# Minibinder substitutions against an AraC family transcriptional regulator

Target, an AraC family transcriptional regulator: MAYKLKEVTMRTNNSNEGIKMISEMWEDIASGKLPLLFDSEHIFQQGISPISKYSNYSSDENGDYDLTMMSVSADFFQEMDIKVSKGLYKKYDEKDENGEIGACTRKAWEKVWHEQKIGDIKRTFTEDYESTVPGKYTKDGKPHCYLYIAIK

Starting binder: SIRKEAIRIMDEALKRRREVFDGSDNKELLMDGVNALKMLVSAYADASGEPTEENLKIAKEVAREFYKALDKLVEAAKQ

Folding the sequences together gives this model.
Amino acid sequence: MAYKLKEVTMRTNNSNEGIKMISEMWEDIASGKLPLLFDSEHIFQQGISPISKYSNYSSDENGDYDLTMMSVSADFFQEMDIKVSKGLYKKYDEKDENGEIGACTRKAWEKVWHEQKIGDIKRTFTEDYESTVPGKYTKDGKPHCYLYIAIK
Amino acid sequence: SIRKEAIRIMDEALKRRREVFDGSDNKELLMDGVNALKMLVSAYADASGEPTEENLKIAKEVAREFYKALDKLVEAAKQ
């Protein structure tokens, strides 16, 4: 894919152990042990964004899945916006309020799971994407989580 | 340098994270902690890639919020 530069994949789930595995992966990214975002000099590359892809679901959000951490260019977001406009994905956007750093991602997924439960969306469980954007790059100055959820 | 200080901020945050995450069973706070780490990584990337006083200030502010998220995990572990 023209917008994907590097990727790392693990098999995990949403149990406490699975979440701790995800945390360890992000720690390894931050330290440079997994060279997703850093060059060989331990310097971040400009113009790329980290994206989480959820795929290869064994069932639904309660089962095992592949988590792929990707570094992407801006073209990825343009492609996803086209897919949203075609009705293949629904985009979710949640923000952190003051003192709630990191809660936006949980809130976004809780909204997805709620809409699933009440039938407002029907998920395909094919490929879903999560983007976490710091406040420097958002219009309201707050961190946001954007989810791109594959729907029927 | 500004970049050296940004690297130091990230290194300290990762050490504190390791100390805190062992033993926690609170899934909501573990999830929020992981997501807060993602935000800190982004701020650190900015300060490292574009080492300005503004980006360093932002990284320090995000680090403070990250420590607050870790404090919630510490308090949850006492219960």
């Amino acid at each position: 894919m023209a917008y994907k530069l590097k990727e790392v994949t693990m098999r995990t789930n949403n149990s406490n152990e699975g979440i701790k595995m995800i945390s360890e992966m992000w720690e390894d990214i931050a330290s440079g042990k997994l060279p997703l975002l850093f060059d060989s000099e331990h310097i971040f590359q400009q113009g790329i964004s980290p994206i989480s892809k959820y795929s290869n679901y064994s069932s639904d959000e309660n089962g095992d899945y592949d988590l792929t951490m990707m570094s992407v260019s801006a073209d990825f977001f343009q492609e996803m916006d086209i897919k949203v406009s075609k009705g293949l994905y629904k985009k979710y956007d949640e923000k952190d309020e003051n003192g709630e750093i990191g809660a936006c991602t949980r809130k976004a997924w809780e909204k997805v799971w709620h809409e699933q439960k009440i039938g407002d969306i029907k998920r395909t469980f094919t490929e879903d994407y999560e983007s976490t954007v710091p406040g420097k790059y958002t219009k309201d100055g707050k961190p946001h989580c954007y989810l791109y959820i594959a729907i029927k | 340098s500004i970049r050296k200080e940004a690297i130091r901020i990230m290194d300290e945050a990762l050490k504190r994270r390791r100390e805190v995450f062992d033993g926690s069973d609170n899934k909501e706070l573990l999830m929020d902690g992981v997501n807060a780490l993602k935000m800190l990584v982004s701020a650190y990337a900015d300060a490292s890639g574009e080492p300005t006083e503004e980006n360093l200030k932002i990284a320090k502010e995000v680090a403070r919020e990250f420590y607050k998220a870790l404090d919630k995990l510490v308090e949850a572990a006492k219960q």

All structures and binding outcomes here are computed rather than measured.

## S48M

Binder S48, in helix 2, only grazes target H42, I43 and F44. Carrying S48M, the binder is predicted to bind more strongly than the starting design, and it becomes the current lead. Methionine rests against target H42, probably because its longer side chain spans a gap that serine leaves open.

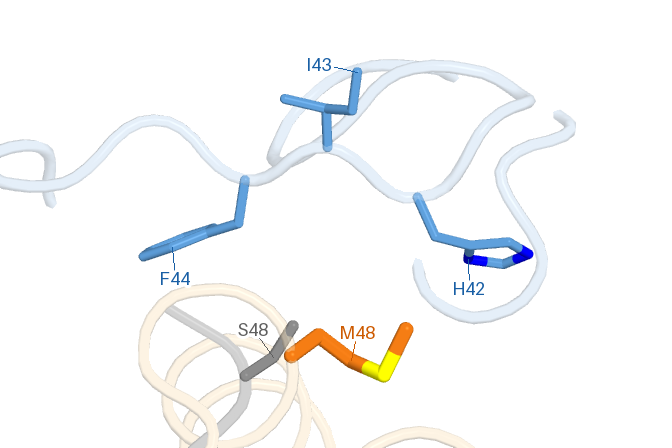
S48M beside target H42, I43 and F44, with the old side chain gray, the new one orange and target residues blue. Each close-up shows one of several predicted models, with close polar atoms joined by dashes; the text follows the consensus of the predictions, so the two can differ.

## N35Q

Binder N35, in helix 2, lies against target G102 and T105. The predicted effect of N35Q is neutral, so the lead stays. Glutamine keeps both contacts, and its extra length apparently adds little.

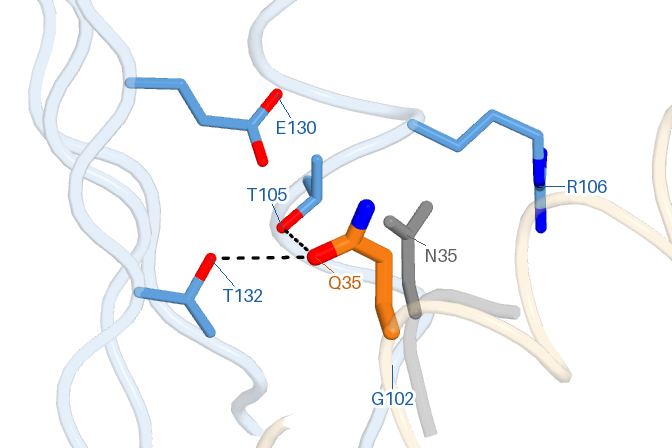
N35Q near target G102, T105, R106, E130 and T132.

## N35D

N35D puts a negative charge against the same target pair, G102 and T105. The model suggests that affinity stays where it was, and the lead keeps N35. Aspartate retains both contacts, and sitting near the like-charged target E130 has no evident net cost.

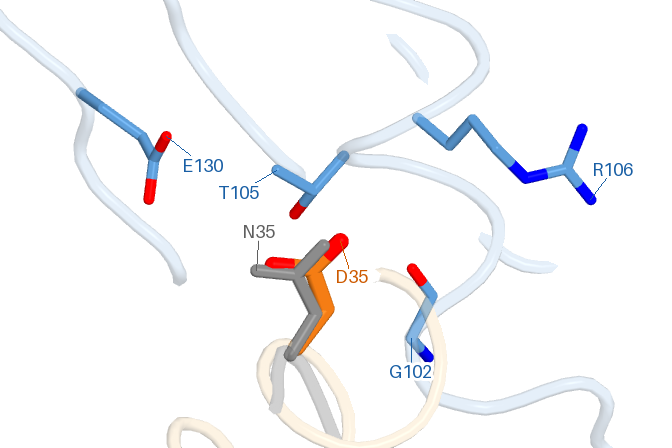
N35D near target G102, T105, R106 and E130.

## S24A

Binder S24, in the loop after helix 1, makes a backbone hydrogen bond to target K20. The modelled complex bearing S24A is likely tighter than the current lead's, so the substitution is kept. The bond persists, and the contacts do not explain the gain. Alanine may favor the loop's bound shape.

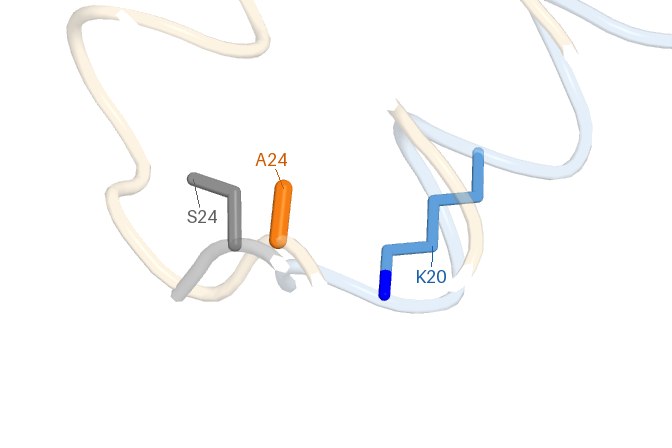
S24A beside target K20.

## E65D

Binder E65, in helix 3, touches target I101. The E65D variant's computed interaction keeps the strength of the current lead, and it is not adopted. The shorter acid meets target G99 instead, while contacts gained and lost along binder helix 2 may cancel out.

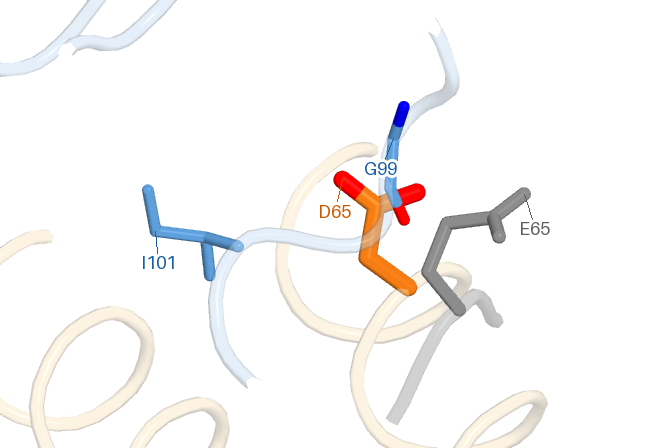
E65D near target G99 and I101.

## V34T and V62Y

Binder V34, in helix 2, sits against target S23, while V62, in helix 3, hardly reaches target I101. Per the model, binding moves upward after V34T and V62Y, and both enter the lead.

Threonine touches target I22 as well as S23, and tyrosine settles against target I101. A small polar side chain may suit the neighboring serine, and the ring may fill space that valine cannot. This design does not separate their contributions.

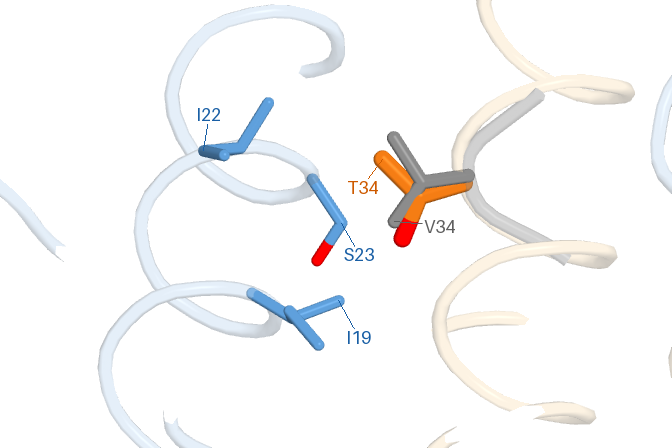
V34T near target I19, I22 and S23.

## Y44A

Binder Y44, in helix 2, leans on target A30 and F38. Carrying Y44A, the binder is expected to bind more weakly than the current lead, so Y44 stays. Alanine makes no lasting target contact, which suggests that this nonpolar patch needs the ring's bulk.

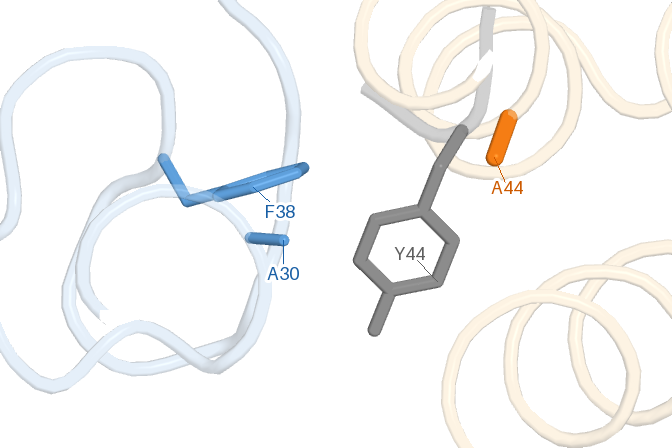
Y44A near target A30 and F38.

## D46W

Binder D46, in helix 2, makes only glancing contact with target F44 and Y137. The predicted effect of D46W is favorable, making this design the current lead. Tryptophan lies against target F44, Q46 and Y137. Its broad ring probably suits these largely aromatic neighbors better than a short, charged side chain.

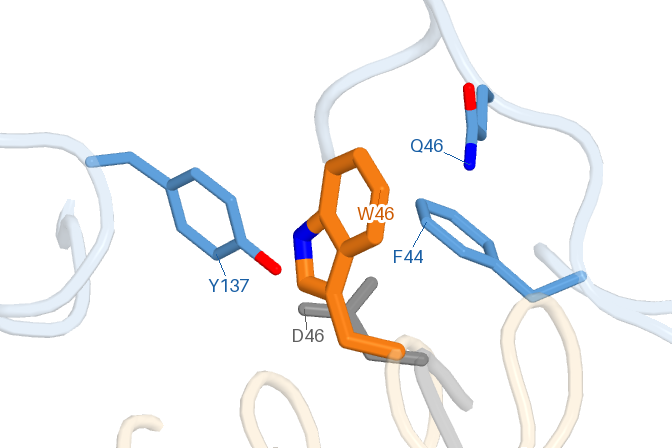
D46W beside target F44, Q46 and Y137.

## N35M and Y44N

In helix 2, binder N35 touches target G102 and T105, while Y44 covers target A30 and F38 and hydrogen-bonds to target H42. The model suggests that N35M with Y44N leaves affinity lower than before, and neither is kept.

Methionine preserves the contacts at position 35, but asparagine at 44 has no stable hold on the target. Given the Y44A result, losing the ring is the likelier cause, although N35M is not tested alone.

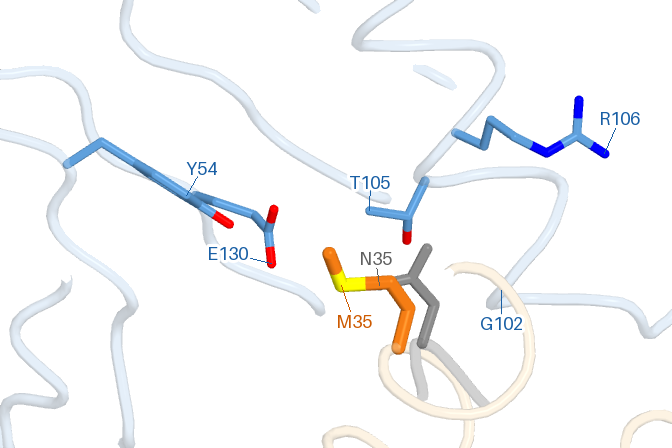
N35M near target Y54, G102, T105, R106 and E130.

## N26S

Binder N26, in the loop before helix 2, just brushes target N16. The modelled complex bearing N26S is likely looser, and the lead is unchanged. Serine makes the same faint contact, so contacts at this position do not explain the decline.

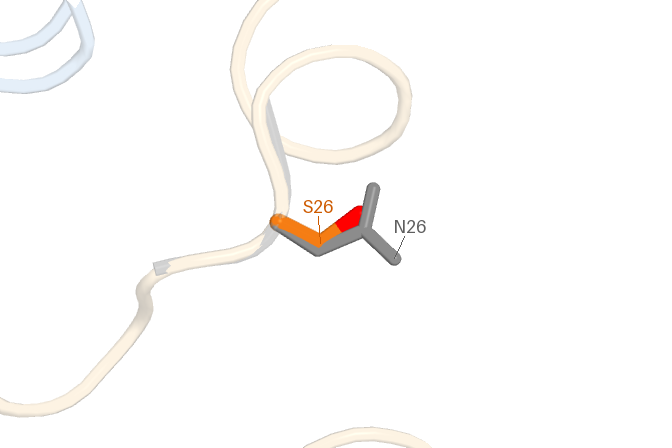
N26S, with no target residue close enough to draw.

## K27P

Binder K27, at the start of helix 2, rests on target S15 and I19. The K27P variant's predicted interaction loses a great deal of strength against the current lead, so K27 stays. Proline touches target N16 instead, and binder F21 and A24 lose their backbone hydrogen bonds to target K20. Proline lacks lysine's reach, and its rigid backbone may reshape the adjoining loop.

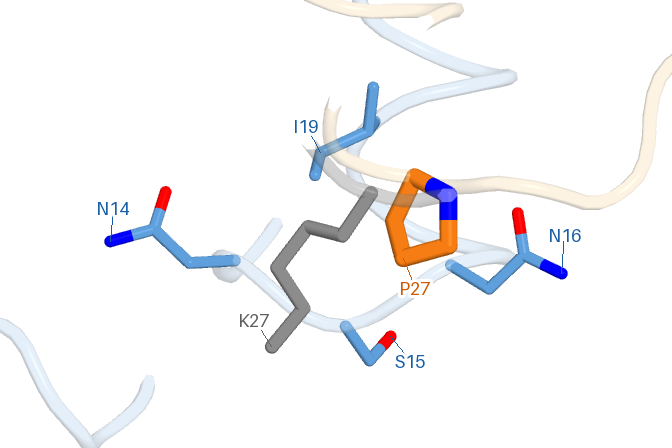
K27P near target N14, S15, N16 and I19.

## N26W

N26W replaces the binder's loop asparagine that skims target N16. Per the model, binding moves downward from the current lead, which keeps N26. Despite its size, tryptophan also scarcely meets target N16. Since smaller and larger replacements both fare worse, asparagine may help shape the loop.

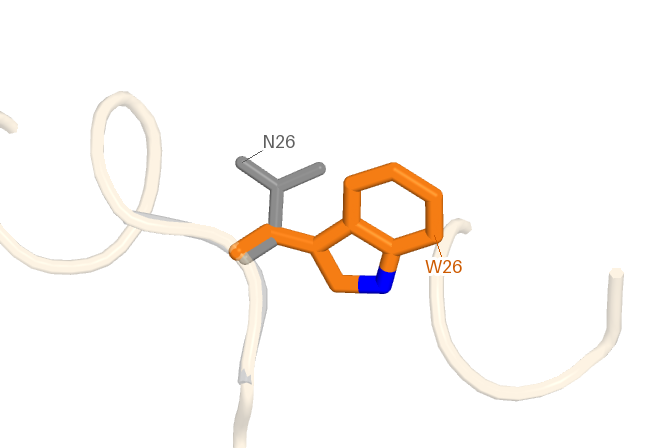
N26W, with no target residue within drawing range.

## L30Q

Binder L30, in helix 2, nestles against target N16 and K20. Carrying L30Q, the binder is predicted to be far weaker than the current lead, and the substitution is dropped. Glutamine trades that packing for a hydrogen bond to target S23, while binder F21 loses its hold on target K20 and S23. The polar bond apparently cannot replace leucine's nonpolar fit.

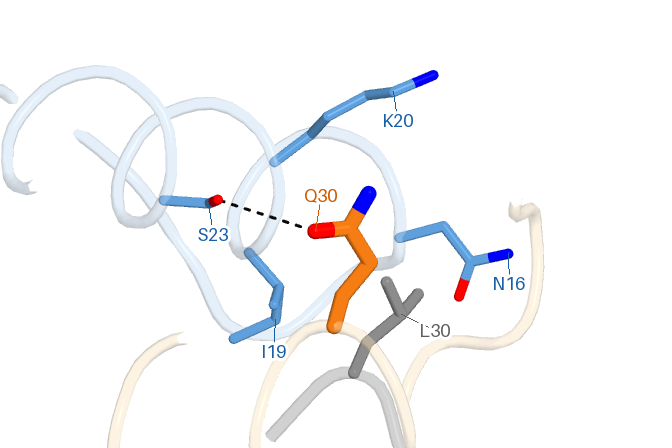
L30Q near target N16, I19, K20 and S23.

## N55L and Y62Q

In helix 3, binder N55 hydrogen-bonds to target K136. Binder Y62 lies against target I101 and P134 and hydrogen-bonds to the backbone of target G135. The computed effect of N55L with Y62Q is strongly unfavorable, and neither is carried forward.

Leucine makes no persistent target contact, and glutamine only grazes target I101. Losing both hydrogen bonds and the ring's packing probably loosens helix 3 from the target's loops, but each substitution's share is unknown.

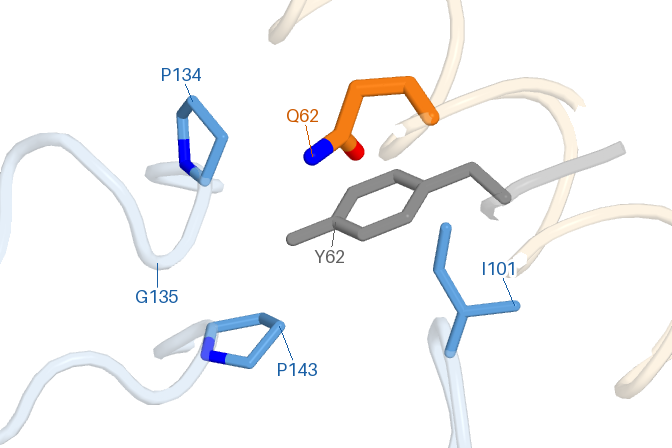
Y62Q near target I101, P134, G135 and P143.

## F21A

Binder F21, in helix 1, touches target S23 and makes a backbone hydrogen bond to target K20. The model suggests that F21A lowers affinity, so the lead keeps F21. Alanine holds neither contact, and binder A24 also loses its bond to target K20. The ring may position this stretch of backbone against the target.

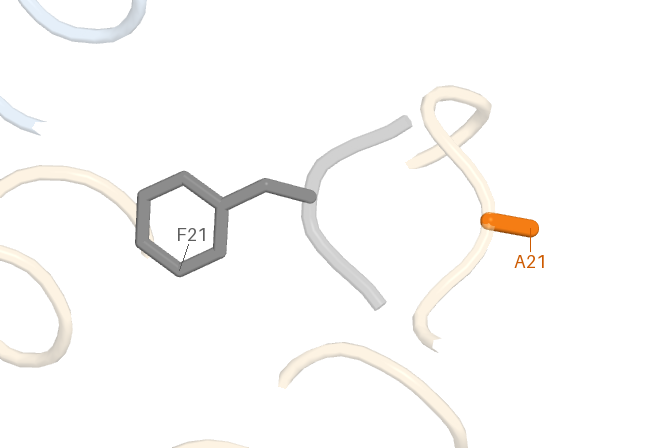
F21A, with the old binder laid onto the new pose and no target residue close enough to draw.

## L14Y

Binder L14, in helix 1, sits against target E27. The modelled complex bearing L14Y is likely much looser than the current lead's, so L14 stays. Tyrosine touches target E27 and A30 and hydrogen-bonds to the backbone of target S31. However, binder R3, M10 and R18 lose their packing against target I43, A30 and E27, respectively. The larger ring may gain its contacts by displacing the rest of helix 1.

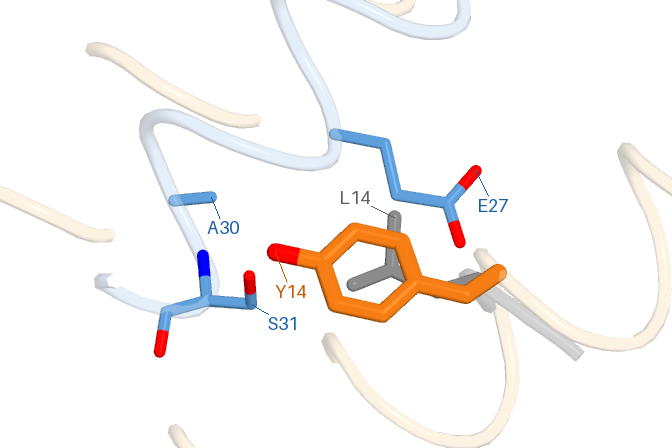
L14Y near target E27, A30 and S31.

## S24A, V34T, D46W, S48M and V62Y together

The best design overall carries these five substitutions and is predicted to bind far more strongly than the starting design, with a confidently modelled interface.

Final binder: SIRKEAIRIMDEALKRRREVFDGADNKELLMDGTNALKMLVSAYAWAMGEPTEENLKIAKEYAREFYKALDKLVEAAKQ

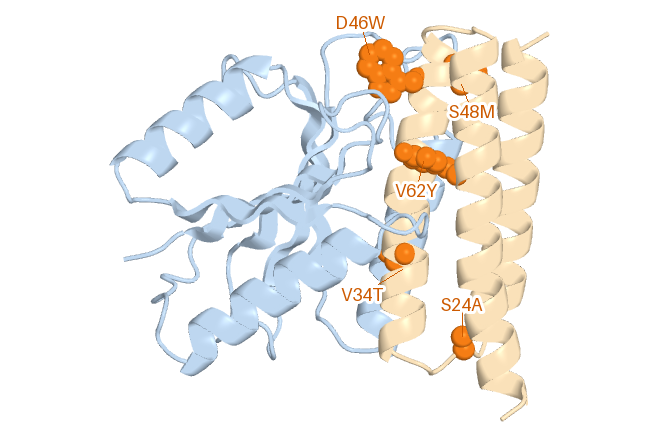
The final complex, with the target pale blue, the binder pale orange and side chains that differ from the start as orange spheres.

Helix 2 carries most of the interface. Near its end, the predictions favor large aromatic or nonpolar side chains: binder Y44 against target A30, F38 and H42, W46 against target F44 and Y137, and M48 against target F38. Near its start, they favor binder K27 and a nonpolar L30 along target S15 to K20. On helix 3, they favor a hydrogen-bonding N55 and an aromatic Y62 facing target I101 and P134 to K136, although these, like the small polar T34, are assessed only in paired substitutions.

Salt bridges join binder R17 to target E27, binder E28 and D32 to target R106, and binder K38 to target E130, but no design tests them. Binder position 35 tolerates glutamine or aspartate, and position 65 accepts either acid.

Around the binder's first loop, the predictions favor F21, A24 and N26. They disfavor removing the ring at 21 or 44, or placing proline at 27, glutamine at 30 or tyrosine at 14. In the last two cases, a new hydrogen bond appears to be worth less than the packing it disturbs.